Minibinder variants against 6-carboxy-5,6,7,8-tetrahydropterin synthase

The target was 6-carboxy-5,6,7,8-tetrahydropterin synthase.

Target sequence: MKIGTFFGFEAAHVLPHHPGKCSRLHGHSYRLEIVVEGPLQHAGPAAGMVMDFGDLKAVVRRTVIDVLDHSDLNAAIPNPTAEEIAAWIWGHLERELPMLHRVVLWETATAYAAIER

Starting binder sequence: RIITFSDLSGLSGSEILDMIDGNIKNVKLSRDDIDRLMEKLVSAEENREIYEADVALGIVLFRKILTRFASDEEADAQLAKYR

The two are predicted to dock like this:
């Protein structure tokens, strides 16, 4: 069974080797989609759930959103393309979420990078 | 040439960001100046004159200026209300 949630955050980055506007510090409104996959629990406070959505949201907020939101992405990621940002997010989340299945990062309304198991 | 609050206060939100980014090493602003400019950026975003991403860019640029004379913790504390 899969469950997922979405987050929005704003951050600035520069792509140092790219011509044009991307070679100057600029901002994006990112959309982050997180999917976990696992069995339904059959007992306890999470019975009938893969995991509590509140717990899932709290992990993603403290691990990713609180770090990246309104930040200079180049401080953590030297060449912060959508792909490199998605890889950074995956690497940090998989340590906290054993059930992590999919990360999708939208850099614009129409363009995304994704990592899936 | 040194860029101060008086050079920026009459500009639009997008013009403020362009001026600061283009002259980052030559910008001198007080803590109060930064709060006034950030309030202008937030208002411009509320009026749909700039994007949320532009407010985030503003926070990043003003943090770079604040950390010239304040700690990282003090800069983050001041800017937290605009996030």
């Amino acid at each position: 069974m899969k469950i997922g949630t979405f987050f929005g955050f704003e951050a600035a980055h520069v792509l140092p080797h790219h011509p044009g506007k991307c070679s100057r510090l600029h901002g994006h409104s990112y959309r982050l989609e997180i999917v976990v996959e696992g069995p339904l629990q059959h007992a306890g406070p999470a019975a009938g759930m893969v995991m509590d959505f509140g717990d899932l949201k709290a992990v993603v907020r403290r691990t990713v959103i609180d770090v990246l939101d309104h930040s200079d992405l180049n401080a953590a990621i030297p060449n912060p393309t959508a792909e490199e940002i998605a890889a950074w997010i995956w690497g940090h989340l998989e340590r906290e979420l054993p059930m992590l299945h999919r990360v999708v990062l939208w850099e614009t309304a129409t363009a995304y990078a994704a990592i899936e198991r | 040439r040194i860029i101060t609050f008086s050079d920026l206060s009459g500009l639009s939100g997008s013009e403020i960001l362009d001026m600061i980014d283009g002259n980052i090493k030559n910008v001198k602003l007080s803590r109060d100046d930064i709060d006034r400019l950030m309030e202008k950026l937030v208002s411009a975003e509320e009026n749909r004159e700039i994007y949320e991403a532009d407010v985030a860019l503003g926070i990043v640029l003003f943090r770079k200026i604040l950390t010239r004379f304040a700690s990282d913790e003090e800069a983050d504390a001041q800017l937290a209300k605009y996030r």

All structures and changes in binding described here were computed, and none was checked by experiment.

1. With A53L, the binder was predicted to bind the target less avidly. Binder Ala53, in helix 4, had rested against target strand residues Gly27 and His28, and the leucine variant could not be placed reliably on the target. A methyl group can sit very close to a glycine backbone, where leucine probably lacked room. The starting design remained the parent sequence.

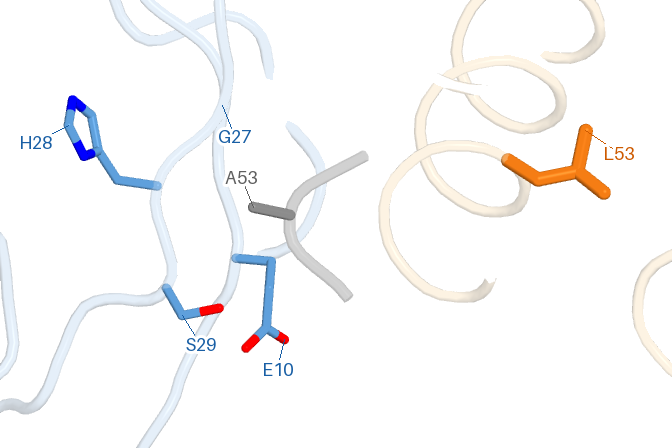
A53L overlaid on the parent pose near target Glu10, Gly27, His28 and Ser29, with the old side chain gray, the new one orange and target residues blue. Each close-up shows one of several predicted models, with close polar atoms joined by dashes; the description keeps to bonds found in a majority of the models.

2. The Y51R+R83K variant showed a large gain in predicted affinity. Binder loop residue Tyr51 had made no lasting contact, whereas Arg51 donated a hydrogen bond to the backbone of target Gly27. At the binder's C-terminus, Lys83 still lay against target His70 but lost the hydrogen bond that Arg83 had made to the backbone of target Asp69. The new bond from Arg51 was a plausible source of the gain, although neither substitution was tested alone. Both entered the parent sequence.

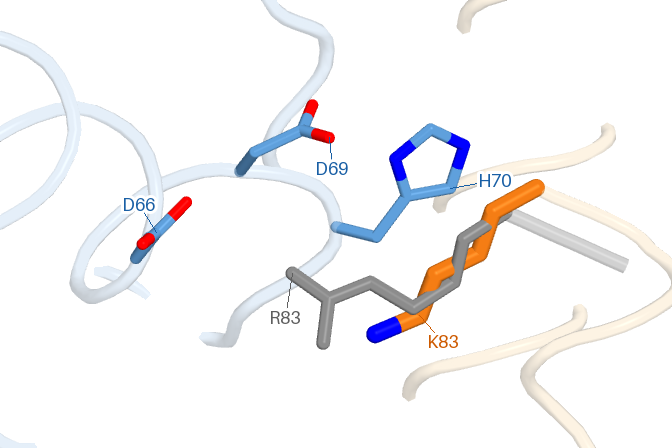
R83K beside target Asp66, Asp69 and His70.

3. Modelled binding with G22D+E52K worsened sharply. Binder Gly22, in helix 2, had only grazed target Arg24, while Glu52, in helix 4, had lain against the like-charged target Glu10. Both substitutions appeared to offer complementary charges, yet no dependable complex emerged. This variant alone could not show which was responsible, and the pair was dropped.

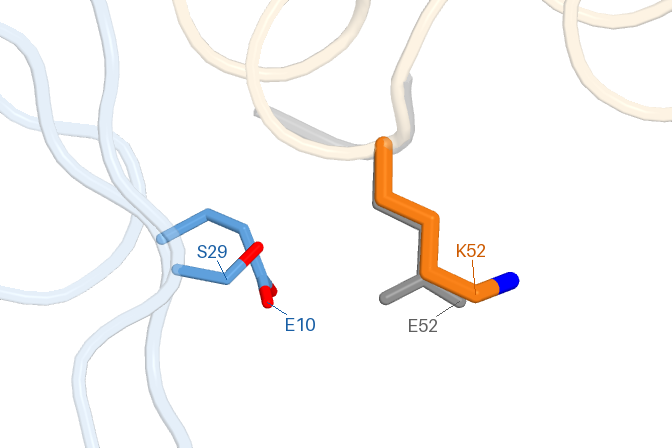
E52K superimposed on the parent pose, with target Glu10 and Ser29.

4. When A56K was introduced, the computed verdict for binding was severe impairment. Binder Ala56, in helix 4, had fitted against target Glu10 and His70, and with lysine the binder's placement became uncertain. Lysine could in principle pair with the glutamate, but the space was probably too tight for so long a side chain. The parent sequence kept Ala56.

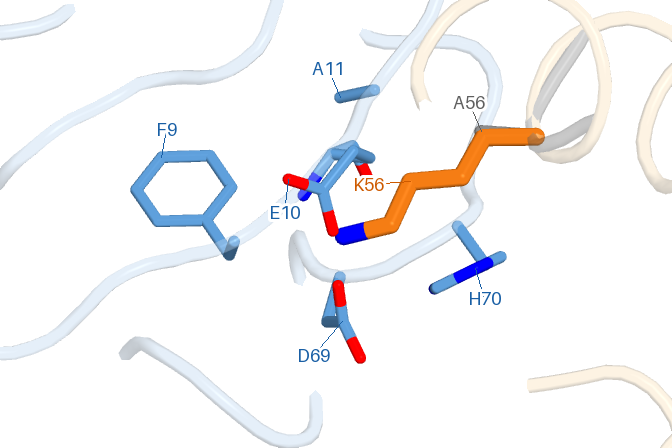
A56K laid onto the parent pose among target Phe9, Glu10, Ala11, Asp69 and His70.

5. With S6E+F62L, the binder was expected to hold the target less tightly. Neither binder position 6, in helix 1, nor position 62, in helix 4, touched the target consistently before or after the change. Neighbouring binder Leu61 gained a contact with target Leu25, so the contacts did not explain the loss. An effect on the binder's own fold was possible. Neither substitution was retained.

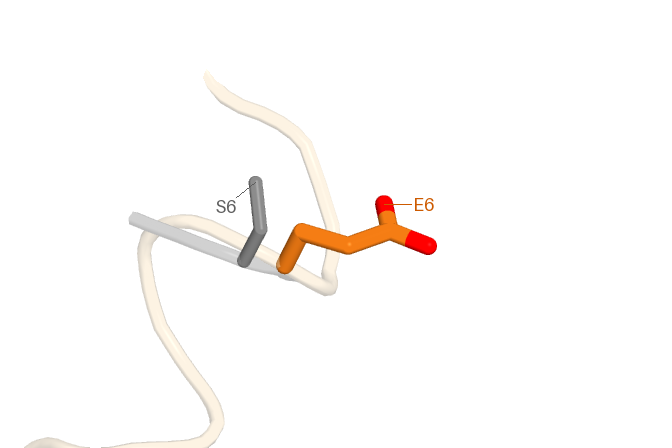
S6E on the binder, with no target residue near enough to be drawn.

6. The D21K variant suffered a large loss of predicted affinity. Binder Asp21, in helix 2, had formed a salt bridge with target loop residue Arg24, and the variant had no well-defined binding mode. Lysine would replace that attraction with two positive charges close together, a likely reason for the decline. Asp21 stayed in the parent sequence.

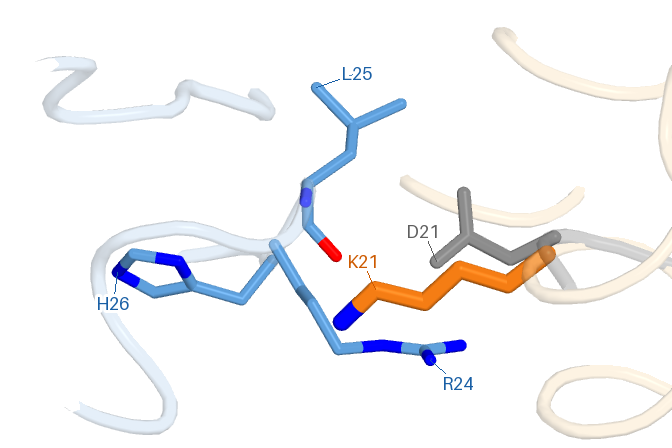
D21K overlaid on the parent pose next to target Arg24, Leu25 and His26.

7. Computed binding with A56T became much weaker. Binder Thr56 kept the alanine's contacts with target Glu10 and His70, reached target Ala11 and formed a hydrogen bond to His70. Elsewhere, binder Leu61 met target Leu25, while binder Glu52 ceased to pack against Glu10. Added contacts thus did not mean a better fit. As with lysine, extra bulk may have disturbed the seating of helix 4, and the branched threonine is also less suited to a helix than alanine. The substitution was discarded.

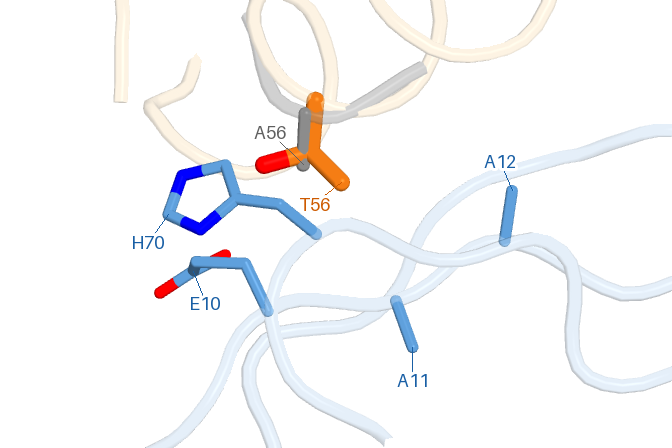
A56T with target Glu10, Ala11, Ala12 and His70.

8. When E52D was introduced, the prediction for binding was essentially no change. Binder Asp52 lay against target Glu10 just as the glutamate had, with the two negative charges still close. Shortening the side chain by one methylene apparently neither relieved the repulsion nor cost useful packing. The parent sequence was left as it was.

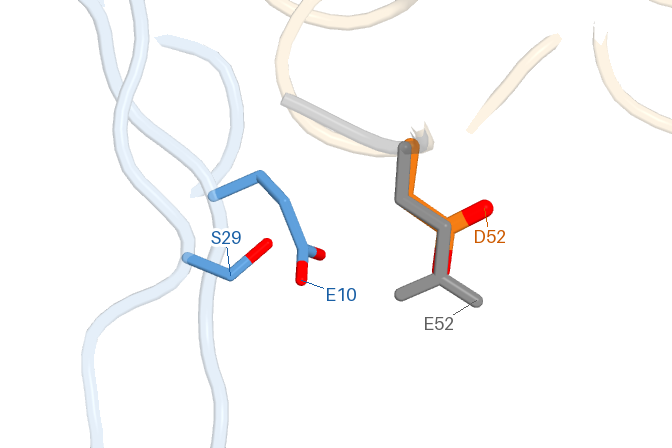
E52D near target Glu10 and Ser29.

9. With A53G+K83R, the binder was predicted to bind far less avidly. In the parent sequence, Ala53 had touched target Gly27 and His28, and Lys83 had touched target His70, but the variant gave no trustworthy arrangement. Arg83 had been compatible with a defined complex in the starting design, so suspicion fell on glycine, which removes a packing methyl group and loosens helices. The two effects were not separated, however, and neither substitution was kept.

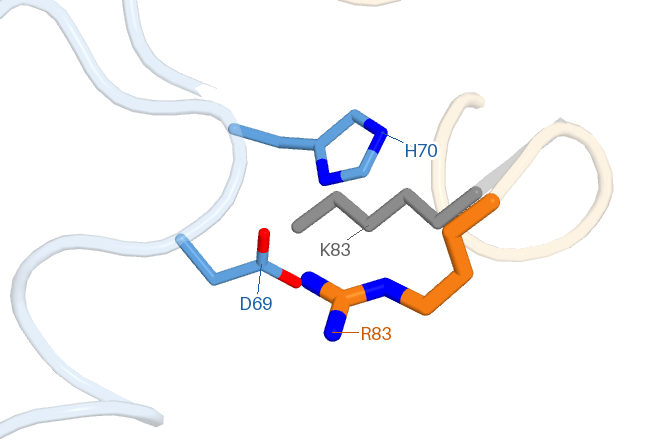
K83R superimposed on the parent pose beside target Asp69 and His70.

10. The A53E variant lost a great deal of modelled affinity. The close fit of binder Ala53 against target Gly27 and His28 gave way to an unresolved binding position. Like leucine, glutamate was probably too large, and it would also bring a negative charge into the neighbourhood of target Glu10. The parent sequence kept Ala53.

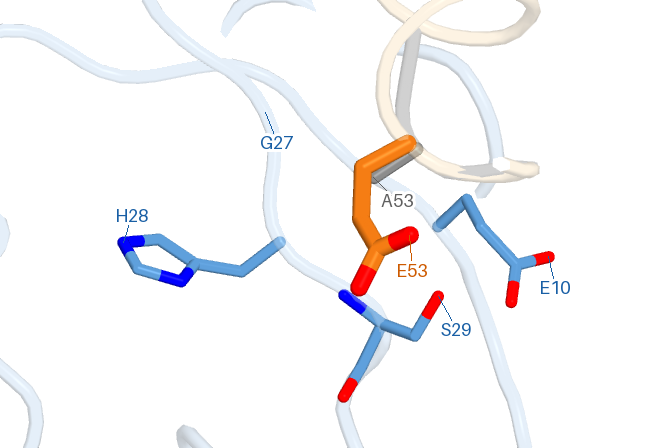
A53E laid onto the parent pose with target Glu10, Gly27, His28 and Ser29.

11. Predicted binding with E52K alone improved. Binder Lys52 preserved the packing against target Glu10 and removed the meeting of like charges. No salt bridge was seen, so relief of repulsion was the simplest explanation, consistent with the neutral result for aspartate. The comparison also implicated G22D, alone or through the combination, in the loss seen in variant 3. E52K joined the parent sequence.

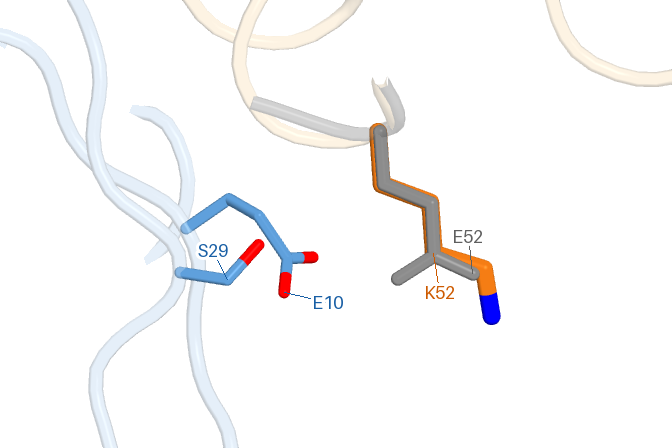
E52K alongside target Glu10 and Ser29.

12. When K52Q+A53L was introduced, the computed verdict was a major impairment of binding. Binder Lys52 had rested on target Glu10, and binder Ala53 on target Gly27 and His28, but no contacts could be assigned with confidence in the variant. A53L had already been unfavourable alone, so crowding probably contributed again. Losing the lysine may have added to the cost. Both substitutions were set aside.

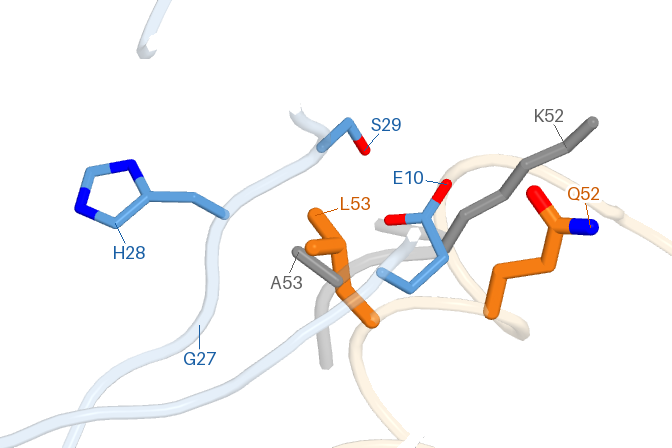
K52Q+A53L with target Glu10, Gly27, His28 and Ser29.

13. With I59R+K83R, the binder was expected to bind less avidly. Binder Arg59, in helix 4, lay against target His70 as the isoleucine had. Binder Arg83 also kept its position's contact with His70 and added a salt bridge to target Asp69, so the contacts alone did not account for the loss. Isoleucine may have given the histidine ring a better nonpolar surface than flexible, charged arginine, but its role was not isolated. The parent sequence retained Ile59 and Lys83.

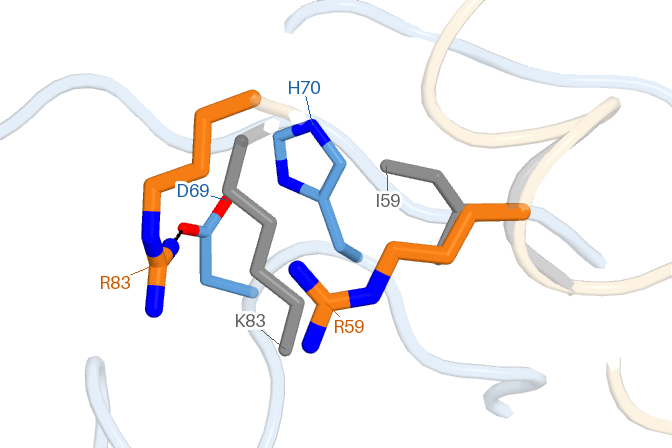
I59R+K83R near target Asp69 and His70.

14. The L57Y variant fell steeply in predicted affinity. Binder Leu57, in helix 4, had nestled against target Leu25 and His26. Tyrosine kept both contacts and added a hydrogen bond to the Leu25 backbone, leaving no obvious cause for the drop. The rigid ring may have fitted less well, or the new bond may not have repaid the cost of stripping water from the hydroxyl group. Leu57 was retained.

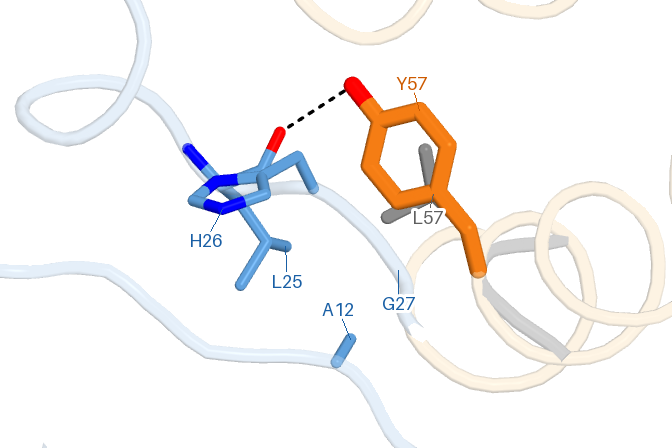
L57Y among target Ala12, Leu25, His26 and Gly27.

15. Modelled binding with K52G worsened. Binder Lys52 had packed against target Glu10, which glycine scarcely reached. Avoiding a negative charge therefore seemed to be only part of the lysine's value, and its packing, positive charge or greater helix propensity probably mattered too. The parent sequence kept Lys52.

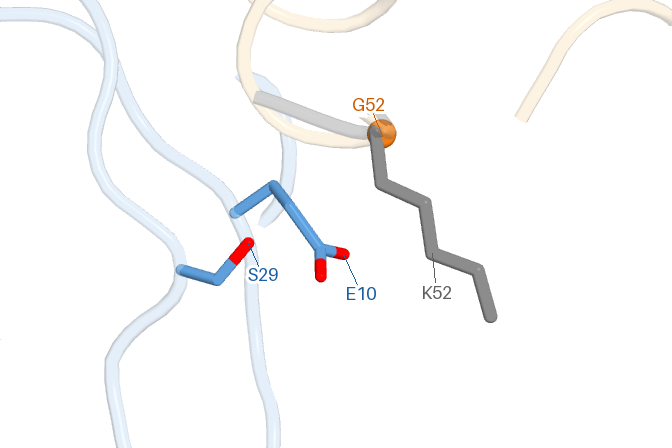
K52G next to target Glu10 and Ser29.

16. When V60M was introduced, the prediction was for greatly impaired binding. Binder Val60, in helix 4, had sat against target Ala12, Ser71 and Asp72, where a strand and a loop come together. The methionine variant could not be positioned convincingly. Since both side chains are hydrophobic, the likely difficulty was methionine's length in a shallow site. Val60 stayed.

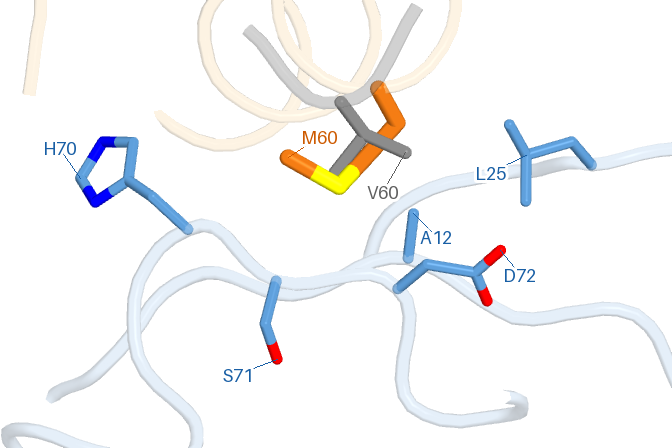
V60M overlaid on the parent pose among target Ala12, Leu25, His70, Ser71 and Asp72.

17. With D21N, the binder was predicted to bind the target more avidly. Binder Asn21 gave up the salt bridge to target Arg24, but packed against that residue and formed a hydrogen bond to the backbone of target Leu25. Binder Asp18 also gained a backbone hydrogen bond to Arg24. Asparagine is about the size of aspartate but can donate hydrogen bonds, and unlike lysine it carries no charge to repel arginine. The new contacts apparently outweighed the lost ion pair, and D21N was carried forward.

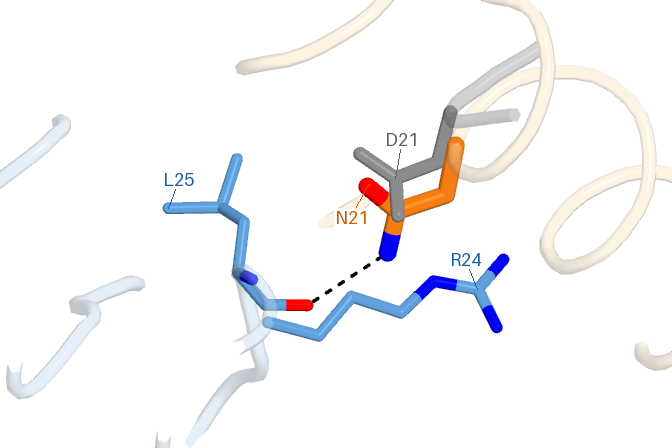
D21N beside target Arg24 and Leu25.

The best design was variant 17, which carried D21N+Y51R+E52K+R83K and was predicted to bind far better than the starting design, with a confidently modelled interface.

Final binder sequence: RIITFSDLSGLSGSEILDMINGNIKNVKLSRDDIDRLMEKLVSAEENREIRKADVALGIVLFRKILTRFASDEEADAQLAKYK

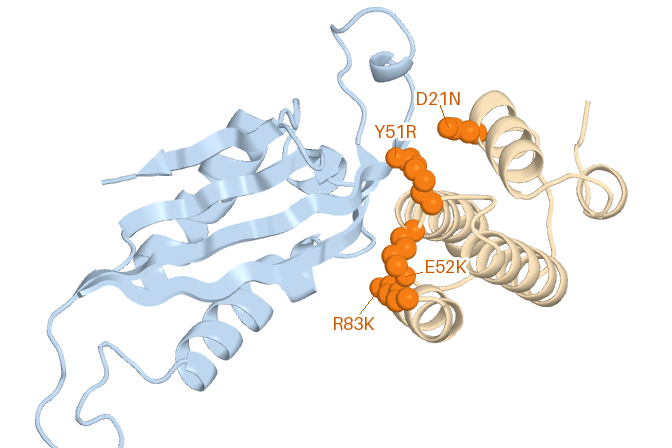
The whole final complex, with the target pale blue, the binder pale orange and the side chains that differ from the start shown as orange spheres.

Against this target, the predictions favoured a closely seated helix 4 with a compact, nonpolar face. Alanine suited binder position 53, against target Gly27 and His28, and position 56, against target Glu10 and His70. Binder Leu57 covered target Leu25 and His26, and binder Val60 fitted against target Ala12, Ser71 and Asp72. Binder Ile59 and Leu61 extended this face onto target His70 and Leu25 respectively, although Ile59 was changed only in a pair and Leu61 was never varied.

Around that core, the predictions favoured polar side chains that reached the target backbone or suited its local charge. Binder Asn21 bonded to the backbone of target Leu25, with binder Asp18 engaging target Arg24 nearby, and lysine was the best residue tried at position 52, opposite target Glu10. Binder Arg51, bonded to the backbone of target Gly27, and binder Lys83, against target His70, were supported as a pair. Binder Lys64 formed a salt bridge with target Asp72 in both the starting and final designs, but its contribution was untested.

The predictions argued against larger side chains at binder positions 53, 56, 57 and 60, lysine at 21, and an acid or glycine at 52. Less directly, they disfavoured aspartate at 22 and glycine at 53. An extra hydrogen bond or salt bridge did not by itself ensure better predicted binding, and in the core, side-chain size and shape appeared to matter more.